Editing an antibody Fv against UPF0235 protein KS4_10120

The target was UPF0235 protein KS4_10120, from Planctomycetota: MTESPHIITQPDDTTLLVRIKVVPNASRTKIVGRLGDRIKIAVAAPPEAGKANKQIIALLAKTLKLPKKQIEIDTGHTQPQKTIRINTLTPATAHDLLKSHLKTK

The starting antibody Fv was: VH: QVQLQESGPGLVKPSQTLSLTCTVSAYSISSGRVLNWIRQHPGKGLEWIGYITIDGITSYNPSLKSRVTISRDTSKNQFSLKLSSVTAADTAVYYCARESPDVILLSWGQGTTLTVSS VL: DIQMTQSPSSLSASVGDRVTITCRASQNVYNGLAWYQQKPGKVPKPLIYSASKLQSGVPSRFSGSGSGTDFTLTISSLQPEDVATYFCHQDRLDHDTFGAGTKLELK

The two are predicted to dock like this:
């Protein structure tokens, strides 16, 4: 899968930025796949920003094998289009883990 | 440039709830991303209490988890620690500390002493 | 829960000596290990992050090594201002843990 240079960017040696689109009220929280220049993420929470955001952080922390404190909402706290900041000392590893969840499509 | 200042009662009786506040001052885009509470018993080492993130994610030391709540008030640039059912064993200097993007406790407050005494 | 064991608990050394302090984790923390210095009467300050990376402003005589479970802080040539207690700290798990500290004194 060829990814857009805008979906996942690395502004410095310890940071990834990931563009996502959130679909609330799903049956379970999961990475759905690529949607244009974003990663589509379904969340099992109502659209209240605080609840959905916590589920997104927990999902990405589990997916990336990182502590939840290293995942944060960078922009779009109350919007379905969000940018996620991943703070990691191994950004290439985190990048590869994200890509592996998008490869099947 | 980021300044952290702890404040609290100084003295608390056993069985009461300790309440401490950390006030963050000075402007910084990276300030307050992850705020930690740490304590140091007299003549002893550092003990991590817990953290809260800008997104409200908390994590607590398992040995204290049942008694600890960390919260934030973004309108006041403040973070709080509540520790319930205190005993003499909770006597310590309490610090708040801010994490950098490099996941290091970069900025520390000066600490506030809490004494638990009858 | 994770245990962080520092050795030695204290030591004395002379100016110019090479000093080595160790930290052992009871489970794999990868490179999520930092070192802090606390001088008497002062607040802790960071020295090393990611096991081996020197924090800005820290003298180059300080270095860190190790990964996984065994970590070392080295002072290549001890100076008088290095009298302090040194703490290791892991943050790879959802909760953090400090070692008990190593008190370093001048001989």
């Amino acid at each position: 899968m060829t990814e857009s240079p805008h979906i996942i960017t690395q502004p410095d040696d310890t940071t990834l930025l990931v563009r996502i689109k959130v679909v609330p009220n799903a049956s379970r929280t999961k990475i759905v796949g690529r949607l244009g220049d974003r990663i589509k993420i379904a969340v099992a929470a109502p659209p209240e920003a605080g609840k959905a955001n916590k589920q997104i952080i927990a999902l990405l922390a589990k997916t990336l094998k990182l502590p939840k404190k290293q995942i944060e909402i960078d922009t779009g706290h109350t919007q379905p289009q969000k940018t996620i900041r991943i703070n990691t000392l191994t950004p290439a590893t985190a990048h590869d883990l994200l890509k592996s969840h998008l490869k099947t499509k | 440039q980021v300044q952290l200042q702890e404040s609290g009662p100084g003295l608390v009786k056993p069985s009461q709830t300790l309440s401490l506040t950390c006030t963050v001052s000075a402007y910084s885009i990276s300030s307050g991303r992850v705020l930690n509470w740490i304590r140091q018993h007299p003549g002893k080492g550092l003990e991590w209490i817990g953290y809260i993130t800008i997104d409200g994610i908390t994590s607590y030391n398992p040995s204290l988890k049942s008694r600890v709540t960390i919260s934030r008030d973004t309108s006041k640039n403040q973070f709080s620690l509540k520790l319930s059912s205190v005993t003499a064993a909770d006597t310590a200097v309490y610090y708040c500390a801010r994490e950098s993007p490099d996941v290091i406790l970069l900025s520390w407050g000066q600490g506030t002493t809490l004494t638990v005494s009858s | 829960d994770i245990q962080m064991t520092q050795s030695p608990s204290s030591l004395s050394a002379s100016v110019g000596d090479r000093v080595t302090i160790t930290c052992r984790a009871s489970q794999n923390v990868y490179n999520g290990l930092a070192w802090y210095q606390q001088k008497p009467g002062k607040v802790p300050k960071p020295l090393i992050y990611s096991a081996s990376k020197l924090q800005s402003g820290v003298p180059s005589r300080f270095s860190g090594s190790g990964s996984g479970t065994d970590f070392t802080l080295t002072i290549s040539s001890l100076q008088p201002e290095d009298v302090a207690t040194y703490f290791c700290h892991q943050d790879r798990l959802d909760h953090d843990t400090f070692g008990a500290g190593t008190k370093l004194e001048l001989k």

Nothing here was measured; every structure and every outcome was a computed prediction.

Candidate 1 changed H:Pro101 to Arg. (H: and L: mark the binder's heavy and light chains, each numbered sequentially; target residues have no prefix.) The proline, in CDR-H3, had no lasting contact with the target. The edit probably left the binder holding on more tightly, according to the prediction, and was kept. The arginine lay near the like-charged Arg85, hardly an obvious advantage. The benefit may have arisen elsewhere, as L:Asp91 formed a salt bridge with Lys69 and L:Arg92 settled against Leu66.

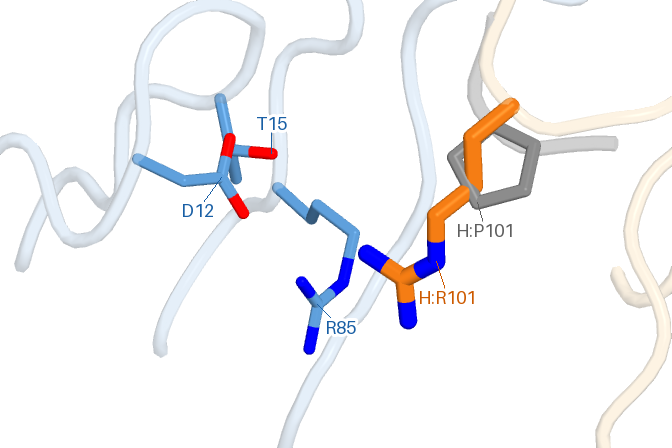
H:Pro101 to Arg, with the old side chain in gray, the new one in orange, and target residues Asp12, Thr15 and Arg85 in blue. Only one of the repeated predictions is pictured each time, with dashes for its possible hydrogen bonds; only those that persist from model to model count as bonds in the text.

Candidate 2 changed H:Gly32 to Lys in CDR-H1, where the glycine grazed Glu72. As I read the prediction, this was a loss for binding, and the glycine stayed. The lysine found no stable partner, despite the nearby acid, and both newly gained light-chain contacts disappeared. Perhaps replacing a flexible glycine disturbed how the loops sat.

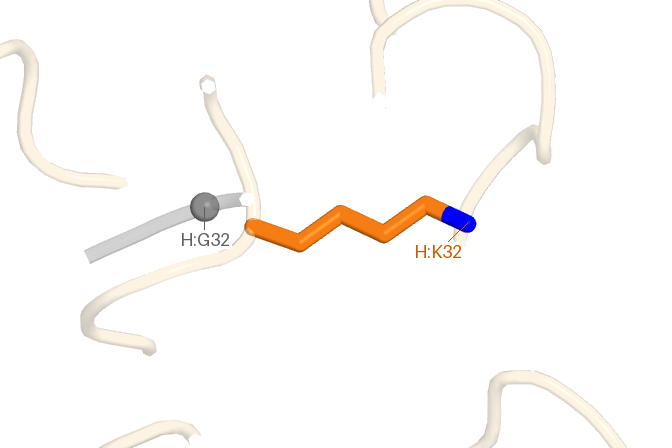
H:Gly32 to Lys, with no target residue near enough to be drawn.

Candidate 3 changed H:Asp102 to Arg in CDR-H3, where the aspartate brushed Thr14 and Leu89. What this did to predicted binding, relative to the best design so far, was improve it, and the edit was carried forward. The new arginine made no steady contact, but its neighbour H:Arg101 now formed a salt bridge with Glu72 and lay against Arg85 and Asn87. Removing the adjacent acid may have freed H:Arg101 to engage the target, outweighing the loss of the same two light-chain contacts.

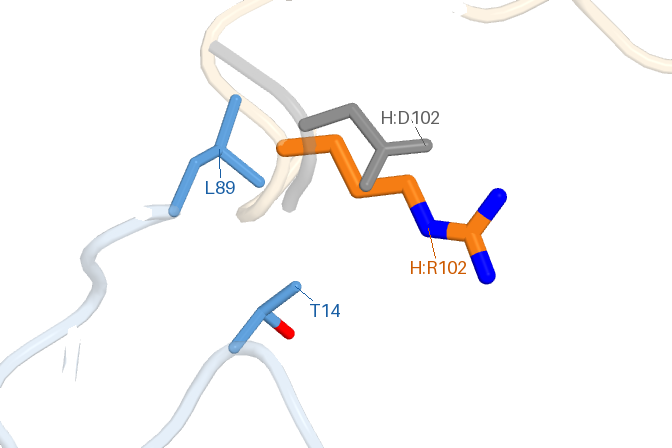
H:Asp102 to Arg, with target residues Thr14 and Leu89.

Candidate 4 changed L:Arg92 to Gln in CDR-L3, where the arginine hydrogen-bonded to the backbone of Lys65. Computed binding came out about equal to that of the best design so far, and the edit was not kept. The glutamine hydrogen-bonded to Gln70 instead, L:Asp91 regained Lys69, and L:Ser50 came away from Leu89. It looked like an even trade.

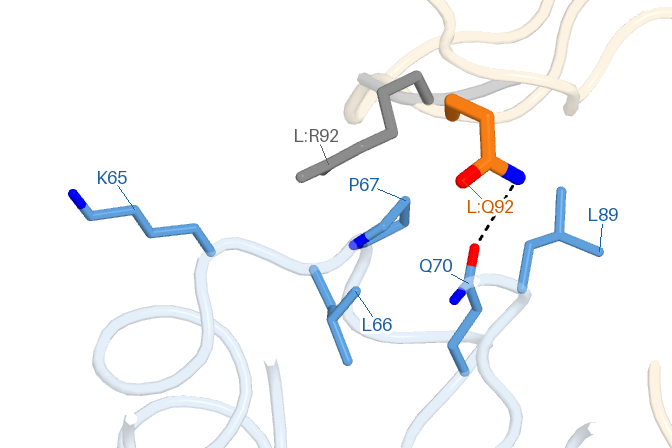
L:Arg92 to Gln, with target residues Lys65, Leu66, Pro67, Gln70 and Leu89.

Candidate 5 combined H:Val103 to Gly in CDR-H3 with L:Asn31 to Gln in CDR-L1. The valine rested on Gln70, while the asparagine had no regular partner. This was a stronger predicted hit than the best design so far, and both edits were kept. The glycine gave up Gln70 and the glutamine only skimmed Leu89, but L:Asp91 packed against Lys69 and recovered its salt bridge, and L:Arg92 met Pro67. CDR-L3 may have seated better, though neither edit could be credited alone.

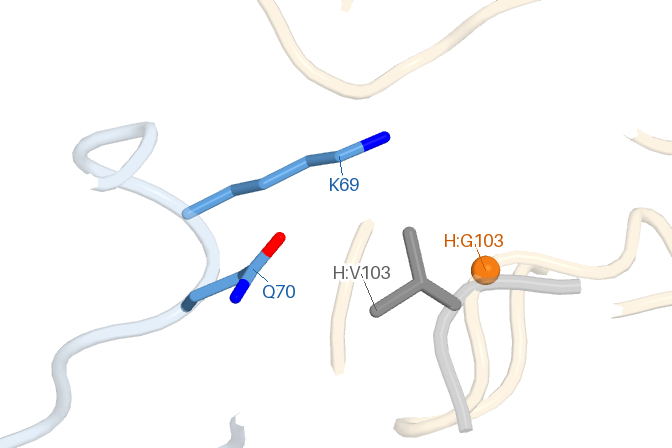
H:Val103 to Gly, with target residues Lys69 and Gln70.

Candidate 6 changed L:Leu93 to Pro and L:Asp94 to Tyr in CDR-L3. The leucine grazed Pro67, and the aspartate held Lys68 through a salt bridge and a hydrogen bond to its backbone. The pair probably left the binder gripping less tightly, by the prediction, and was dropped. Proline still grazed Pro67, tyrosine kept neither link to Lys68, and L:Arg92 switched from Lys65 to Gln70. The lost charge pair, proline's constraint on the loop, or both could have been responsible.

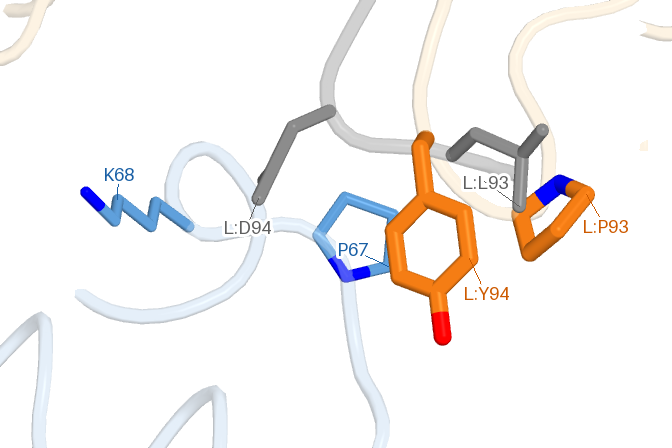
L:Leu93 to Pro and L:Asp94 to Tyr, with target residues Pro67 and Lys68.

Candidate 7 changed H:Tyr51 to Arg and H:Ile57 to Leu in CDR-H2. The tyrosine lay against Lys69, and the isoleucine against the target's Lys54, Ile57 and Lys68. The way I saw it, this was a non-event for predicted binding, and neither edit was retained. Both replacements preserved that packing, although the arginine brought positive charge near Lys69. H:Val34 and L:Asp96 lost Lys69 and L:Arg92 lost Pro67, while L:Asp94 gained packing against Pro67 and Lys68, perhaps in compensation.

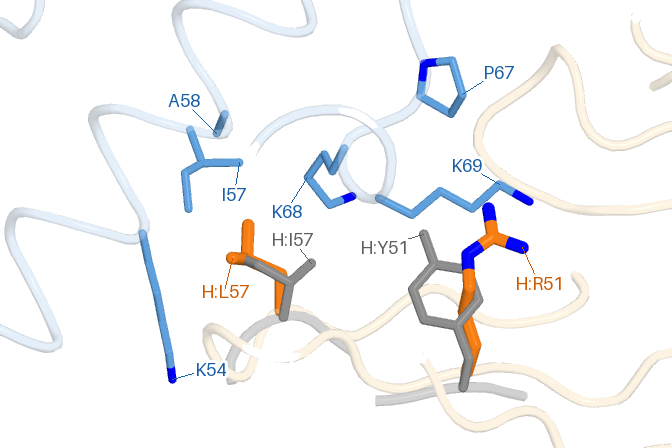
H:Tyr51 to Arg and H:Ile57 to Leu, with target residues including Lys54, Ile57, Lys68 and Lys69.

Candidate 8 changed H:Tyr51 to Ala, again replacing the ring beside Lys69. Its effect on modelled binding, relative to the best design so far, was to reduce it, so the tyrosine stayed. Alanine fell short of the target, L:Arg92 left Pro67, and L:Asp94 gained packing against Lys68. Since arginine had been tolerated in the previous pair, the position seemed to need a side chain long enough to lie along the lysine.

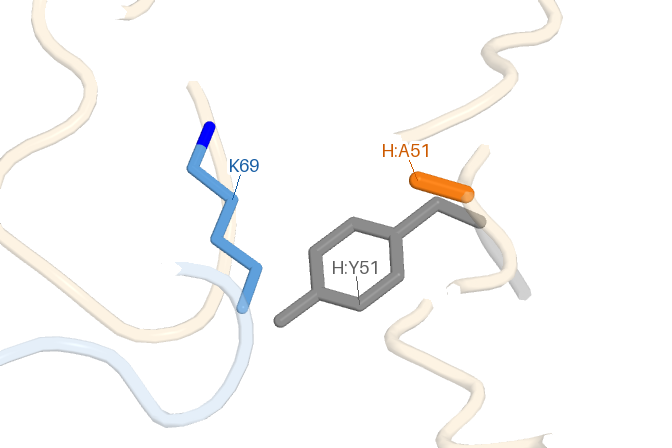
H:Tyr51 to Ala, with target residue Lys69.

Candidate 9 changed L:Leu93 to Ile and L:Asp96 to Ser in CDR-L3. The leucine brushed Pro67, and the aspartate formed a salt bridge with Lys69. Predicted binding came out weaker than for the best design so far, and both edits were discarded. Isoleucine brushed Pro67 much as before, but serine lost Lys69. Elsewhere, H:Tyr51 hydrogen-bonded to the Lys69 backbone, and L:Asp94 replaced L:Arg92 against Pro67. The missing charge was the likelier cause, though it was not tested alone.

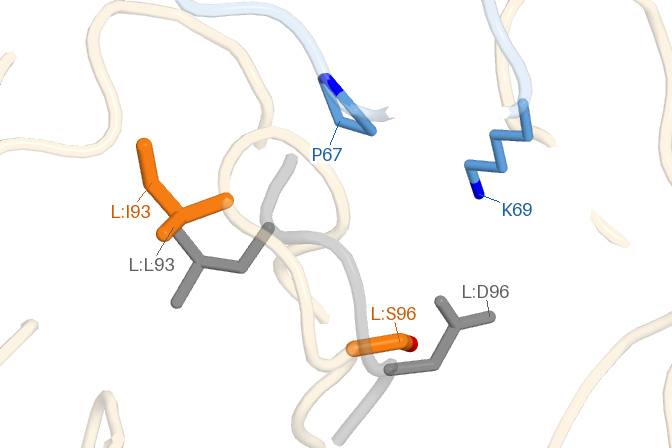
L:Leu93 to Ile and L:Asp96 to Ser, with target residues Pro67 and Lys69.

Candidate 10 combined H:Gly56 to Tyr in CDR-H2 with L:Leu93 to Tyr in CDR-L3. The old residues made only glancing contact, with Lys54 and Pro67 respectively. This binder was a stronger predicted hit than the best design so far, and both edits went forward. Each tyrosine touched the same target residue just as lightly, and L:Arg92 slipped off Pro67. The contacts did not explain the gain.

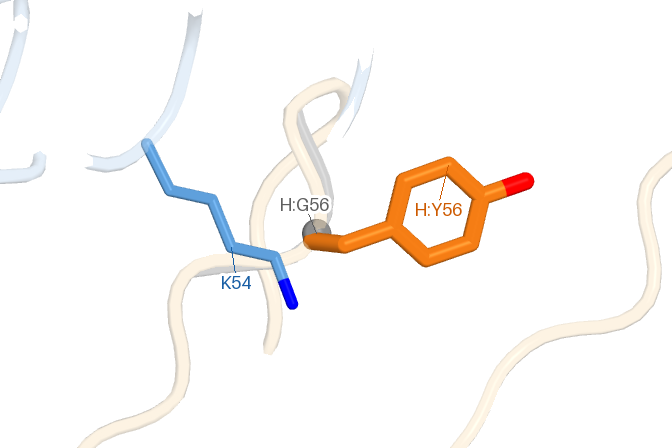
H:Gly56 to Tyr, with target residue Lys54.

Candidate 11 changed L:Asp91 to Leu and L:Tyr93 to Pro. The aspartate packed against Lys69 and paired with its charge, while the tyrosine skimmed Pro67. In the prediction, these edits probably left the binder holding less tightly, and they were set aside. Leucine only grazed Pro67 and Lys69, proline skimmed Pro67, and L:Arg92 returned to Pro67. Taking an acid away from Lys69 plausibly hurt, but so might exchanging the tyrosine for proline.

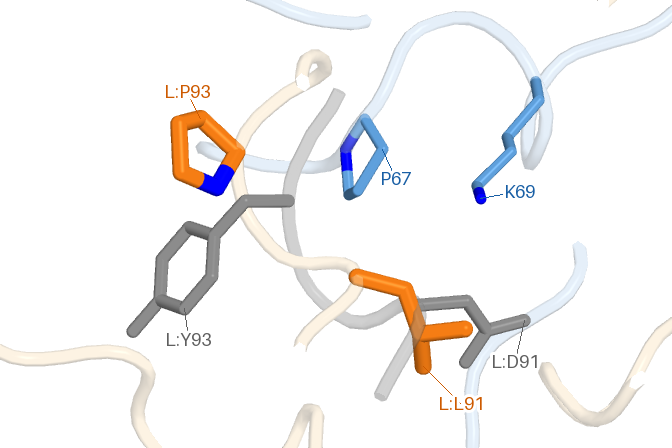
L:Asp91 to Leu and L:Tyr93 to Pro, with target residues Pro67 and Lys69.

Candidate 12 changed H:Tyr51 to Arg and L:Asp91 to Tyr. Both old residues flanked Lys69, the aspartate with a salt bridge. To my eye, this was a loss for predicted binding, and neither edit was kept. The arginine lay against Lys69, like charge beside like, and the new tyrosine merely brushed Pro67 and Lys69. L:Asp96 lost its salt bridge too, and H:Arg101 lost its packing against Arg85 and Asn87. The lysine's surroundings had probably become too positive.

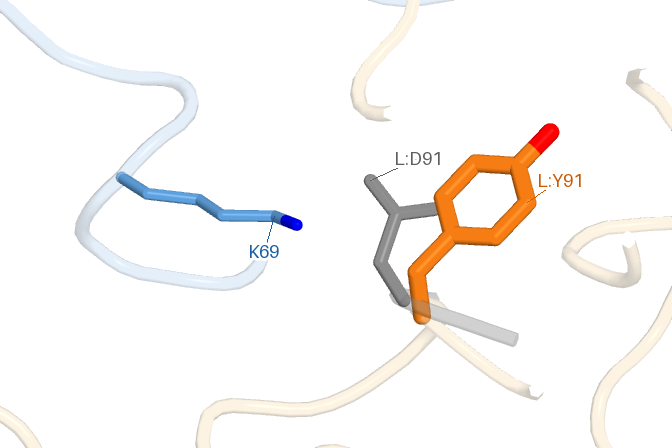
L:Asp91 to Tyr, with target residue Lys69.

Candidate 13 changed H:Val34 to Arg in CDR-H1, where the valine sat against Lys69. What this did to computed binding, relative to the best design so far, was reduce it sharply, and the valine stayed. The arginine still packed there and even hydrogen-bonded to the lysine's backbone, but it put two positive charges together. H:Thr53 lost Lys69, H:Asp55 abandoned Ile73 for Asn53, and L:Asp91 gained a backbone hydrogen bond with Lys69. Bulk and repulsion together probably displaced CDR-H2.

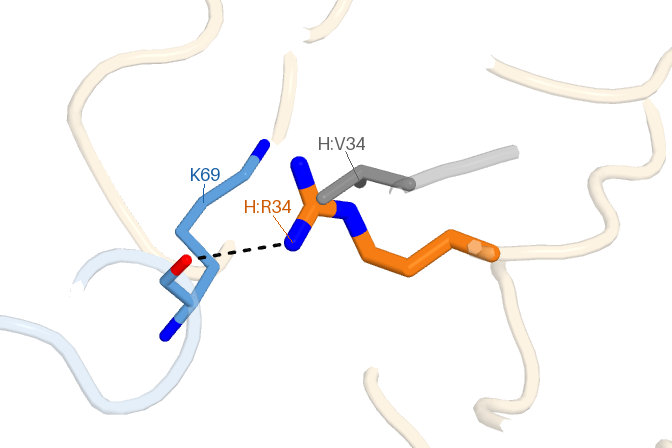
H:Val34 to Arg, with target residue Lys69.

Candidate 14 changed H:Arg102 to Ser. By this stage, the arginine had a hydrogen bond to Thr14. Predicted binding came out about level with the best design so far, and the arginine was retained. Serine made no lasting contact, and the other contacts held. This suggested that the earlier gain here owed more to removing aspartate than to adding arginine.

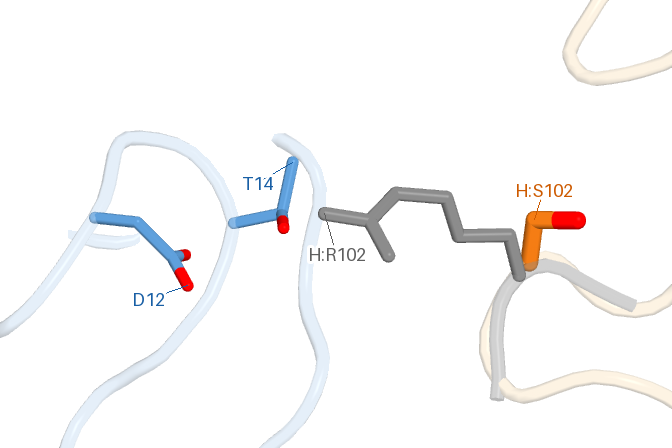
H:Arg102 to Ser, with target residues Asp12 and Thr14.

Candidate 15 combined L:Gly32 to Asn in CDR-L1 with L:Asp94 to Ser in CDR-L3. The glycine had no steady partner, while the aspartate held both the charge and the backbone of Lys68. The predicted result was a hit comparable to the best design so far, and the pair was not adopted. Serine let go of Lys68, and asparagine hydrogen-bonded to Gln70. Either the new bond offset the loss, or the links to Lys68 mattered little.

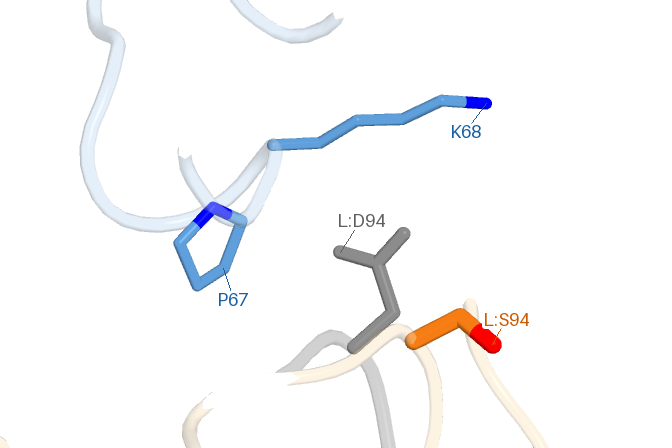
L:Asp94 to Ser, with target residues Pro67 and Lys68.

The best design overall was candidate 10, predicted to bind far better than the starting Fv, with a confidently modelled interface. It carried H:Gly56 to Tyr, H:Pro101 to Arg, H:Asp102 to Arg, H:Val103 to Gly, L:Asn31 to Gln and L:Leu93 to Tyr.

Its sequence was: VH: QVQLQESGPGLVKPSQTLSLTCTVSAYSISSGRVLNWIRQHPGKGLEWIGYITIDYITSYNPSLKSRVTISRDTSKNQFSLKLSSVTAADTAVYYCARESRRGILLSWGQGTTLTVSS VL: DIQMTQSPSSLSASVGDRVTITCRASQNVYQGLAWYQQKPGKVPKPLIYSASKLQSGVPSRFSGSGSGTDFTLTISSLQPEDVATYFCHQDRYDHDTFGAGTKLELK

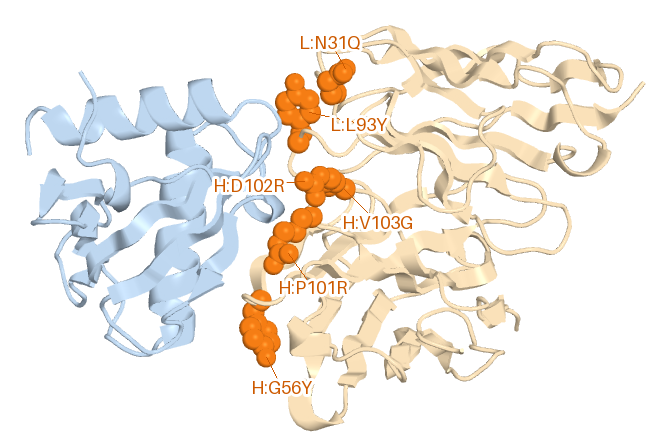
The whole final complex, with the target in pale blue, the binder in pale orange, and side chains that differ from the start as orange spheres.

Above all, the predictions favored a snug, acidic pocket for Lys69. H:Glu99, L:Asp91 and L:Asp96 supplied the charge, while compact H:Val34, long H:Tyr51 and H:Thr53 supplied the walls. Around it, H:Arg33 and H:Arg101 paired with Glu72, H:Asp55 held the Ile73 backbone, and aliphatic H:Ile57 covered the target's Lys54, Ile57 and Lys68. The polar links from L:Arg92 and L:Asp94 appeared more exchangeable.

The predictions also favored arginine or serine over aspartate at H:102 and, tested only as pairs, H:Gly103 with L:Gln31 and H:Tyr56 with L:Tyr93. They argued against lysine at H:32, alanine at H:51, and the pairs that removed L:Asp91 or L:Asp96 or put proline at L:93. Most strongly, they argued against arginine at H:34, a bulky positive charge right beside Lys69.